# Tuning a minibinder against a GH18 domain-containing protein

The target is a GH18 domain-containing protein from the PVC group, possibly just one domain of it: MVMTWVPPYAIDKCRARLHEDIDGVGPKDALTHLALQFWLPTRAGGVEKTTRYGEISDATVIEFRDWAHQHGIRAMLCVYNSVNSWDWTLAQAGFAEHREEFARALVTEMERLGLDGIDIDLEGSGDFDSSKESYLTFIRDLAPRVHALKKQLTVDSFAYKWNAPNQTWWADLFPQVDGVNTMGYERIGAKAAEWRAYAAQKAAAGNNAAKLLIGVSGSKTDWLGNTAAEHMDWIAKDESVGVAIWDARFSAPYWQTAAAWKALARMRSGR

The starting design is a minibinder of 74 residues: MEVKDVDKMTEEEIKKYFMEMAQYMFNNPENSDEPEFIEKVEQLAEQYIKGFEKYPDMKLTPSEQHKLYHVFNR

Predicted complex (target, then binder):
Amino acid sequence: MVMTWVPPYAIDKCRARLHEDIDGVGPKDALTHLALQFWLPTRAGGVEKTTRYGEISDATVIEFRDWAHQHGIRAMLCVYNSVNSWDWTLAQAGFAEHREEFARALVTEMERLGLDGIDIDLEGSGDFDSSKESYLTFIRDLAPRVHALKKQLTVDSFAYKWNAPNQTWWADLFPQVDGVNTMGYERIGAKAAEWRAYAAQKAAAGNNAAKLLIGVSGSKTDWLGNTAAEHMDWIAKDESVGVAIWDARFSAPYWQTAAAWKALARMRSGR
Amino acid sequence: MEVKDVDKMTEEEIKKYFMEMAQYMFNNPENSDEPEFIEKVEQLAEQYIKGFEKYPDMKLTPSEQHKLYHVFNR
């Protein structure tokens, strides 16, 4: 699996980059999933498009969907919880206080726009032990609804223990979801903190490595003293894990090379 | 945002400066991929590290850590 995101503040840049042909290859040949980070929970248990960066029309969503489908890519509804800060109480209004209604609202919005799945990007800080069971109950409720429609569910997770969701939750997440995207980015190298290191993430996934997507940086050139090319060489040789790129601006020089997209296109075709 | 020398700051001034760093990055997500912005963030990260070296017993709430981890330790 090879996944990337379109954030609501970079729609035009992401569109331009997604359409690039770099010496006969591009994102269209390598991506398996395109997540549209356009939705927020409501405090009433609904889901709505963000307006923080202007209105995002249904036509914009459909344009990305149709481009994705033209290239054999799944277009995902991404729900997240950042307005002016990451607000865990907004996430909890959805996944805890209004669980069934929020699950139905996500599925209804996905179906209304003809999308291929849901990506959960609900991120928290603070007392996560009290939220773990309600979050997992929500995922256990949502997953059967999405899979009954032959669609996919992915979740975005910290590799670090402190934030939510995190690596200690993965054993309970992997049975329910089609992918866990990690948020280590430029910090996945051997010099990184133990929890974010590529080898530690893979070891924590165990037999679920095929559902683990290693989060890498689309914008940074130095990944804690190693190049993006060095880290991507390790991941590509593994062939047992996926890649998640934040984000579809692909602004670092590595992502503007045919070699990068050829390597990822091989991962897509062989998996 | 100004890059300040944390060696001239108290622990409380450093905590406030760290929250200003986090707010600056949350307020500028559209620029997060620009080379000049990335360079500024790296300079701020240098001061972030120096602040913990100066005050190794400095404690942040989980909320404060989360905000900084989105920008420096994600």
């Amino acid at each position: 699996m090879v996944m990337t995101w379109v954030p609501p503040y970079a729609i035009d840049k992401c569109r331009a980059r997604l359409h690039e042909d770099i010496d006969g290859v591009g994102p269209k040949d390598a991506l398996t999933h395109l997540a549209l980070q356009f939705w927020l929970p409501t405090r009433a248990g609904g889901v709505e498009k963000t307006t923080r960066y202007g209105e995002i029309s249904d036509a914009t969503v459909i344009e990305f969907r149709d481009w994705a489908h033209q290239h054999g890519i799944r277009a995902m509804l991404c729900v997240y919880n950042s307005v002016n800060s990451w607000d865990w109480t907004l996430a909890q209004a959805g996944f805890a206080e209004h669980r069934e209604e929020f699950a139905r609202a996500l599925v209804t919005e996905m179906e209304r726009l003809g999308l291929d799945g849901i990506d959960i990007d609900l991120e928290g800080s603070g007392d996560f032990d009290s939220s773990k069971e309600s979050y997992l109950t929500f995922i256990r409720d949502l997953a059967p609804r999405v899979h009954a429609l032959k669609k996919q569910l992915t979740v975005d997770s910290f590799a670090y223990k402190w934030n939510a969701p995190n690596q200690t939750w993965w054993a309970d997440l992997f049975p329910q979801v089609d992918g866990v995207n990690t948020m280590g980015y430029e910090r996945i190298g051997a010099k990184a903190a133990e929890w974010r290191a590529y080898a530690a993430q893979k070891a924590a996934a165990g037999n679920n490595a095929a559902k683990l997507l290693i989060g890498v940086s689309g914008s940074k050139t130095d990944w804690l003293g190693n190049t993006a090319a060095e880290h991507m060489d390790w991941i590509a040789k593994d062939e047992s894990v996926g890649v998640a790129i934040w984000d579809a601006r692909f602004s670092a020089p590595y992502w503007q090379t045919a070699a990068a997209w050829k390597a990822l296109a091989r991962m897509r075709s062989g998996r | 945002m100004e890059v300040k020398d944390v060696d001239k700051m108290t622990e409380e001034e450093i905590k406030k400066y760290f929250m200003e760093m986090a707010q600056y990055m949350f307020n500028n997500p559209e620029n997060s991929d620009e080379p000049e912005f990335i360079e500024k963030v790296e300079q701020l990260a240098e001061q972030y590290i120096k602040g913990f070296e100066k005050y190794p017993d400095m404690k942040l709430t989980p909320s404060e850590q989360h905000k900084l981890y989105h920008v420096f330790n994600r």

Where do the two meet? The site is built mostly from target loops. On one side, binder residues 29 to 34 lie against the target's Tyr9 and Tyr53 and offer acidic side chains to its Lys13 and Arg249. On the other, the binder's third helix rests among the target's Trp86, Glu123, Phe158 and Tyr185. The second helix touches target Ser219.

Every structure here is computed, and every verdict on binding comes from a predicted score for the interface, with nothing measured.

## Phe26 to His, Asp33 to Leu and Gln65 to Asn

What happens if the binder takes Phe26 to His, Asp33 to Leu and Gln65 to Asn together? The modelled interaction gets much weaker, and the starting sequence remains the working design.

The variant cannot be placed reliably, so only the old contacts can guide us. Binder Phe26, in the first helix, only grazes the target, and Gln65, in the third, hydrogen-bonds to target Trp162. Asp33, in the loop, forms salt bridges with the target's Lys13 and Arg249. Leucine cannot pair with those charges, a plausible cause that this trial does not isolate.

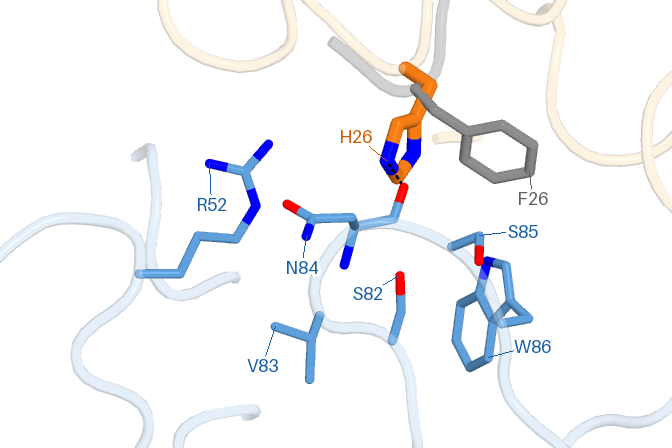
Phe26 to His near target Arg52, Asn84 and Trp86, with the old side chain gray, the new one orange and target residues blue. These views use one predicted model apiece and draw its polar contacts as dashes; the text counts only contacts that most of the models share.

## Pro29 to Ile, Ile38 to Val, Asn73 to Tyr and Arg74 to Ser

How does the binder fare with Pro29 to Ile, Ile38 to Val, Asn73 to Tyr and Arg74 to Ser? The predicted effect is positive, and all four mutations enter the working design.

Ile29 lies against the target's Tyr9 and Tyr53, as proline did, while position 38 shifts from target Ser219 to Lys220. At the end of the third helix, the larger Tyr73 reaches target Glu186. Ser74 gives up arginine's salt bridge to target Glu123, so that pairing is dispensable in this combination. Elsewhere, binder Glu30, Glu42 and Ile49 gain contacts with target Tyr53, Thr221 and Leu224, respectively. The binder may be settling differently, and no single mutation can claim the gain.

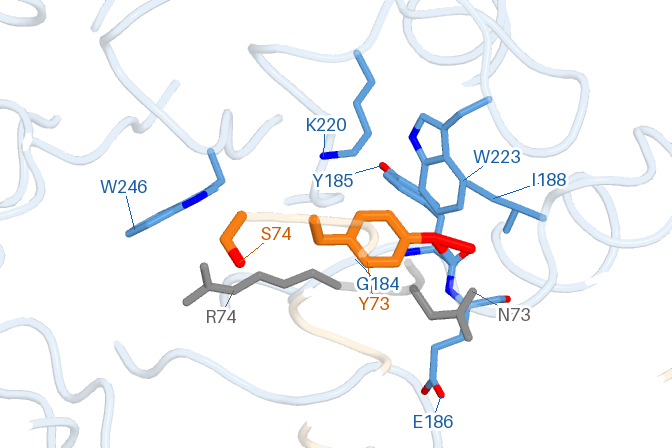
Arg74 to Ser and Asn73 to Tyr near target Tyr185, Glu186 and Lys220, with the old binder laid onto the new pose.

## Tyr69 to Phe

What does removing one hydroxyl, through Tyr69 to Phe, do? The modelled interaction gets stronger, and Phe69 is carried forward.

On the binder's third helix, the tyrosine rests on target Phe158 and Met183 and hydrogen-bonds to the backbone of Met183 and Gly184. Phenylalanine loses those bonds, keeps the packing and adds target Tyr185. Binder Ser74 also gains a backbone hydrogen bond with target Lys220. This patch seems to prefer a plain aromatic ring, perhaps because the hydroxyl's bonds do not repay the cost of taking it out of water.

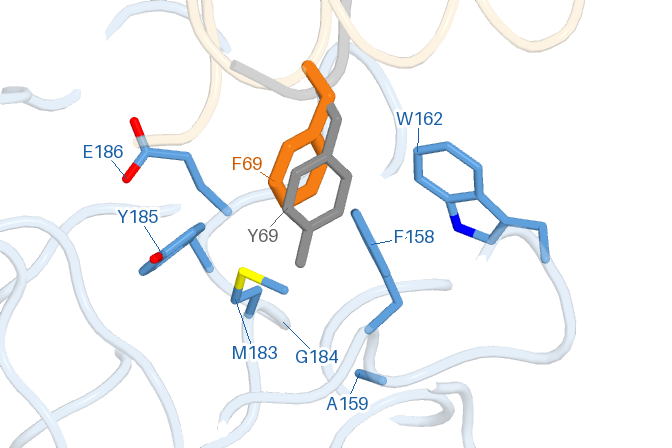
Tyr69 to Phe beside target Phe158, Met183, Gly184 and Tyr185.

## Phe26 to Tyr

And what of adding a hydroxyl, with Phe26 to Tyr? This variant is inferior by the score and is set aside.

Both rings lean on target Asn84, and tyrosine adds hydrogen bonds to the backbone of target Val83 and Asn84. Meanwhile, the bond between binder Ser74 and target Lys220 disappears. One reading is that a local gain disturbs the fit elsewhere.

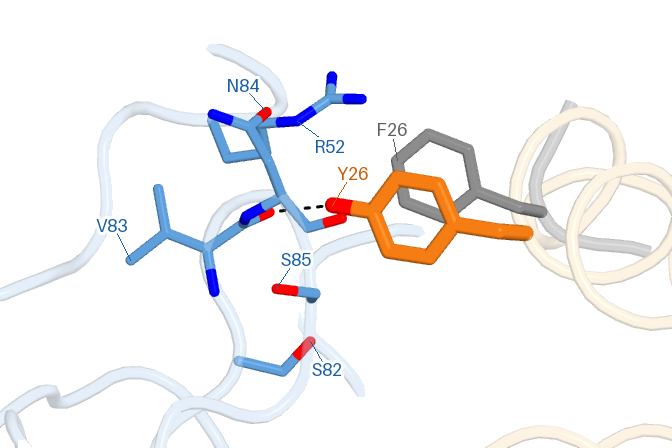
Phe26 to Tyr beside target Arg52, Val83 and Asn84.

## Phe26 to Gln, Glu42 to Leu and Ala45 to Lys

Which way do Phe26 to Gln, Glu42 to Leu and Ala45 to Lys move the prediction? The result is superior by the score and becomes the working design.

On the second helix, Lys45 replaces alanine's contact with target Trp223 by salt bridges to target Glu186 and Asp222. The other positions loosen: Leu42 loses glutamate's hydrogen bond to target Thr221, and Gln26 merely brushes target Asn84. Binder Ile49 also leaves target Leu224. A long, positive side chain reaching two acids is an appealing explanation, though the three mutations are only seen together.

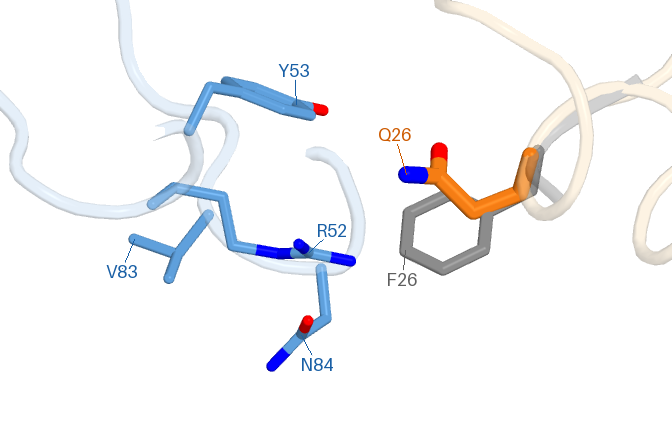
Phe26 to Gln near target Arg52, Tyr53 and Asn84.

## Val71 to Ala

Does trimming the third helix with Val71 to Ala matter? The predicted effect is negative, so valine stays.

Valine only skims target Lys220, and alanine has no lasting contact, so the interface explains little. Valine might help support the binder's own shape.

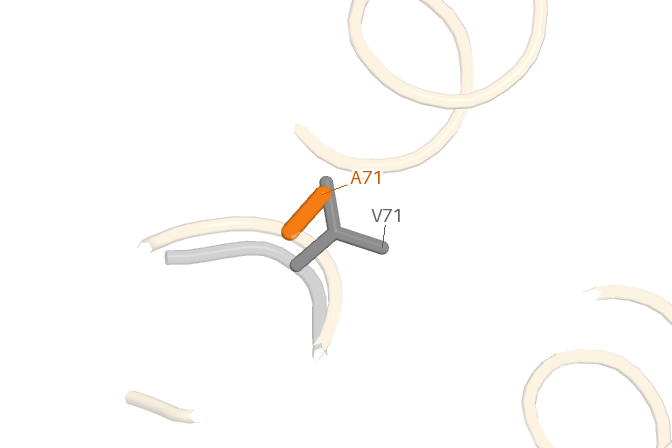
Val71 to Ala, with no target residue close enough to be drawn.

## Glu30 to Asp, Asp33 to Trp, Phe69 to Ile and Ser74 to Met

What would you expect from Glu30 to Asp, Asp33 to Trp, Phe69 to Ile and Ser74 to Met? The modelled interaction weakens sharply, and none is kept.

No dependable pose emerges. In the working design, all four positions engage the target: Glu30 at its Tyr9 and Lys13, Asp33 at its Lys13, Arg249 and Ser251, Phe69 around its Met183, and Ser74 at its Tyr185 and Lys220. Losing the charge at 33 or the flat ring at 69 could be costly, but the blame cannot be divided.

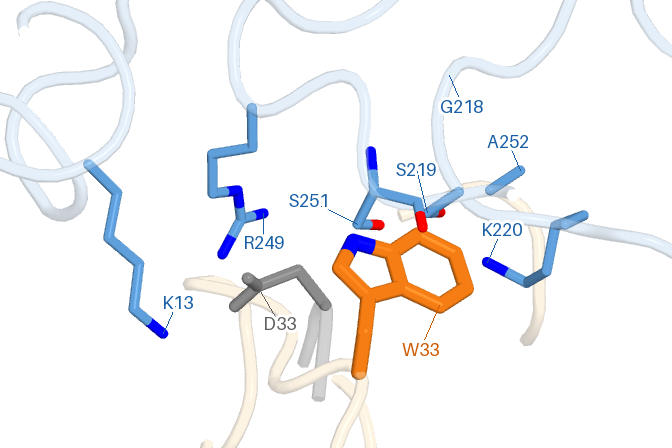
Asp33 to Trp near target Lys13, Arg249 and Ser251, with the variant laid onto the earlier design's pose.

## Ile29 to Thr, Glu30 to Arg and Val41 to Lys

Where do Ile29 to Thr, Glu30 to Arg and Val41 to Lys lead? The variant is far inferior by the score, leaving the working design unchanged.

The smaller, polar Thr29 keeps target Tyr9 but loses Tyr53 and the backbone hydrogen bond with Arg249. Binder Arg30 abandons the target's Tyr9 and Lys13 for its Tyr53. Position 41 stays at the fringe of target Lys220, with which binder Phe72 gains a backbone hydrogen bond. Poorer packing and a positive charge near a basic patch may both count against this loop.

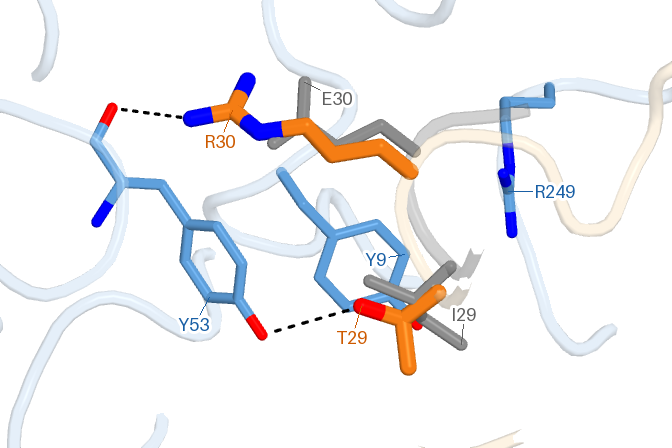
Glu30 to Arg and Ile29 to Thr beside target Tyr9, Tyr53 and Arg249.

## Ile29 to Val, Lys45 to Leu and Phe69 to Tyr

How about Ile29 to Val, Lys45 to Leu and Phe69 to Tyr? Their predicted effect is strongly negative, and they are dropped.

Val29 preserves isoleucine's contacts. Leu45 trades the salt bridges for packing against target Trp223 and Leu224, and Tyr69 again hydrogen-bonds to the backbone of target Met183. Binder Gln65 and Tyr73 gain packing too. Tyrosine has already trailed phenylalanine at 69 on its own, and the lost charge at 45 probably adds to the cost.

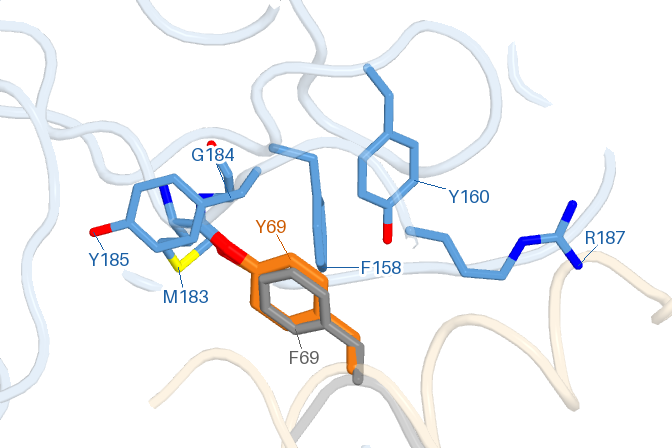
Phe69 to Tyr among target Phe158, Tyr160, Met183 and Gly184.

## Ser63 to Ala

Does Ser63 to Ala, on the third helix, matter? The modelled interaction is essentially unchanged, and the working design keeps serine.

Either side chain only grazes target Ser125, which fits the neutral result. Binder Lys45 loses its salt bridge to target Glu186 in this model, suggesting that this particular pairing is not decisive.

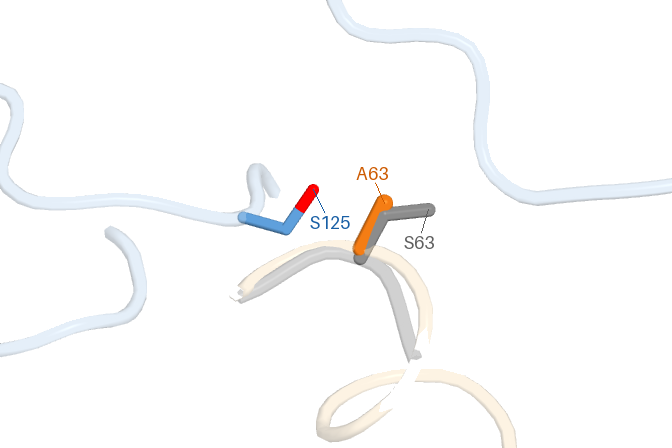
Ser63 to Ala beside target Ser125.

## Ile29 to Leu, Asp33 to His, Glu34 to Tyr and Leu42 to Ala

What follows from Ile29 to Leu, Asp33 to His, Glu34 to Tyr and Leu42 to Ala? A much weaker modelled interaction follows, and the working design stands.

His33 hydrogen-bonds to target Arg249 and Ser251 but forms no salt bridges, and Tyr34 loses glutamate's pairing with target Lys13. Leu29 slips off target Tyr53, and binder Glu30 off target Tyr9. Ala42 gives up only a faint contact, while binder Gln26 gains a hold on target Asn84. The likely lesson is that hydrogen bonds do not replace the loop's negative charges, although packing changes too.

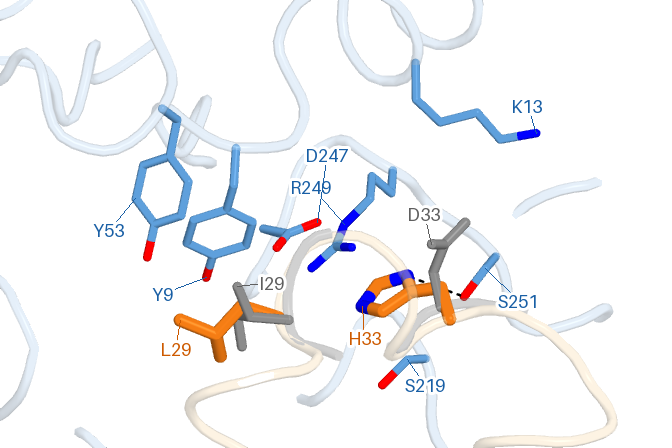
Asp33 to His and Ile29 to Leu near target Tyr9, Lys13, Tyr53 and Arg249.

## Asn31 to Lys

How does the same loop respond to Asn31 to Lys? By the score the variant is inferior, so asparagine remains.

Asparagine sits at the edge of the target's Lys13 and Arg249. Lysine finds no steady partner, and binder Asp33 loses its packing against target Lys13. Repulsion between like charges, which needs no direct contact, is a reasonable inference.

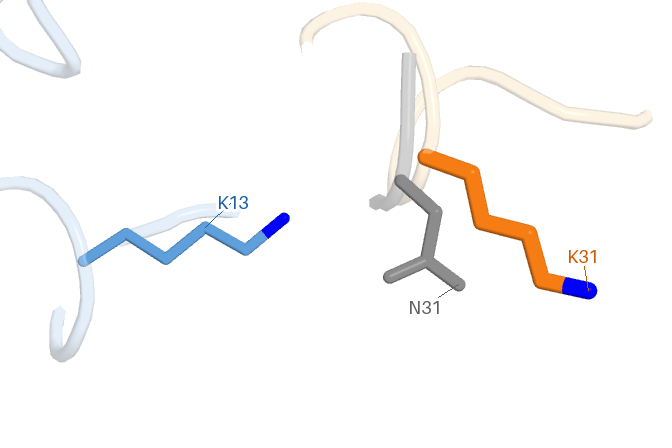
Asn31 to Lys near target Lys13.

## Ile29 to Leu, Phe69 to Thr and Val71 to Leu

What do Ile29 to Leu, Phe69 to Thr and Val71 to Leu do together? The predicted effect is large and negative, and none is adopted.

Thr69 hydrogen-bonds to target Tyr160 but no longer covers Phe158, Met183 and Tyr185. Binder Leu29 again misses target Tyr53, and Leu71 remains peripheral on the binder's third helix. Lost packing at 69 and 29 plausibly outweighs the new bonds, including one from binder His70 to target Trp86.

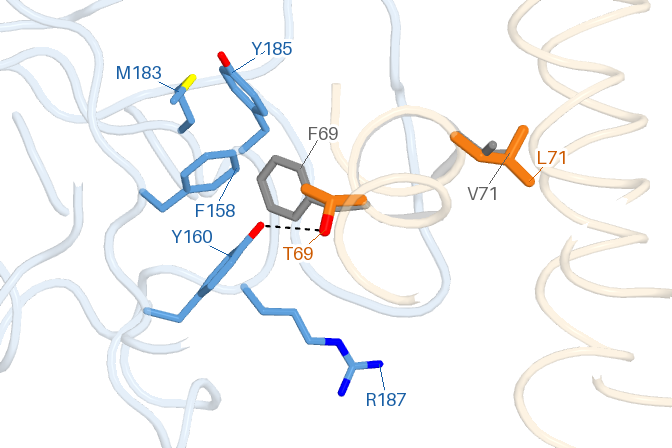
Phe69 to Thr and Val71 to Leu, shown with target Phe158, Tyr160, Met183 and Tyr185.

## Asn31 to Arg, Pro62 to Glu and His66 to Tyr

Which way do Asn31 to Arg, Pro62 to Glu and His66 to Tyr go? The modelled interaction gets far weaker, and the working design is retained.

Tyr66 keeps histidine's contacts, including the hydrogen bond to target Glu123, and adds target Asn163. Glu62 loses proline's snug fit against target Ser125 and Gly126. Arg31 has no stable partner, and its loop loosens: binder Ile29 loses its bond with target Arg249, and binder Glu30 and Glu34 lose theirs with target Lys13. This echoes lysine at 31, though the helix mutations may contribute.

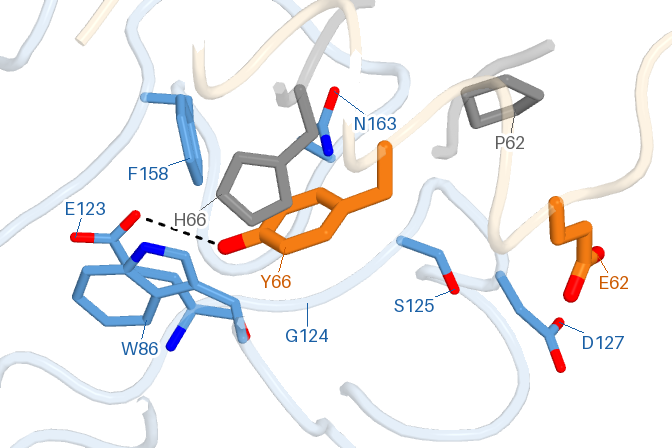
His66 to Tyr and Pro62 to Glu near target Trp86, Glu123, Ser125 and Phe158.

## What does this target want?

The best design overall combines Phe26 to Gln, Pro29 to Ile, Ile38 to Val, Glu42 to Leu, Ala45 to Lys, Tyr69 to Phe, Asn73 to Tyr and Arg74 to Ser. It is far superior to the start by the score, and its interface is predicted with confidence.

Its sequence is: MEVKDVDKMTEEEIKKYFMEMAQYMQNNIENSDEPEFVEKVLQLKEQYIKGFEKYPDMKLTPSEQHKLFHVFYS

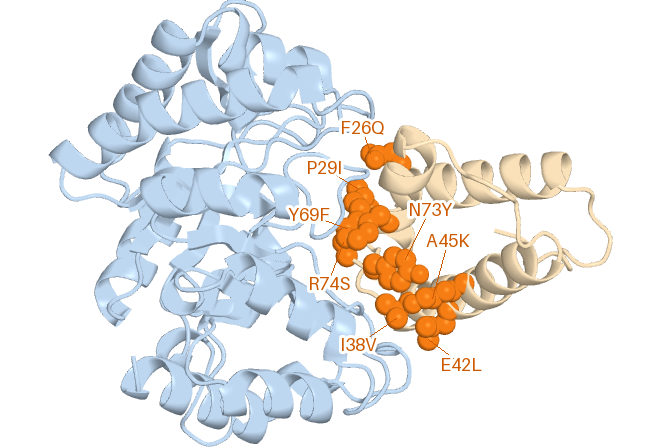
The whole final complex, with the target pale blue, the binder pale orange and side chains that differ from the start as orange spheres.

In the binder's loop, the predictions favor acids at 33 and 34 facing the target's Lys13 and Arg249 patch, supported by Glu30 and Ser32, and a hydrophobic residue at 29 that spans target Tyr9 and Tyr53. On the second helix, they appear to favor lysine at 45, near target Glu186 and Asp222.

On the third helix, the clearest preference is phenylalanine over tyrosine at 69, against target Phe158, Met183 and Tyr185. Binder His66 and His70 supply rings that meet target Trp86 and hydrogen-bond to its Glu123. Binder Pro62, Tyr73 and Ser74 complete the surface, though none of these five is tested alone.

The predictions argue against positive charge at binder positions 30 and 31, losing the acid at 33, a non-aromatic residue at 69, tyrosine at 26 and alanine at 71. The warnings about 30, 33 and a non-aromatic 69 come from combined mutations and are less certain. An added hydrogen bond, by itself, is no promise of a stronger modelled interaction.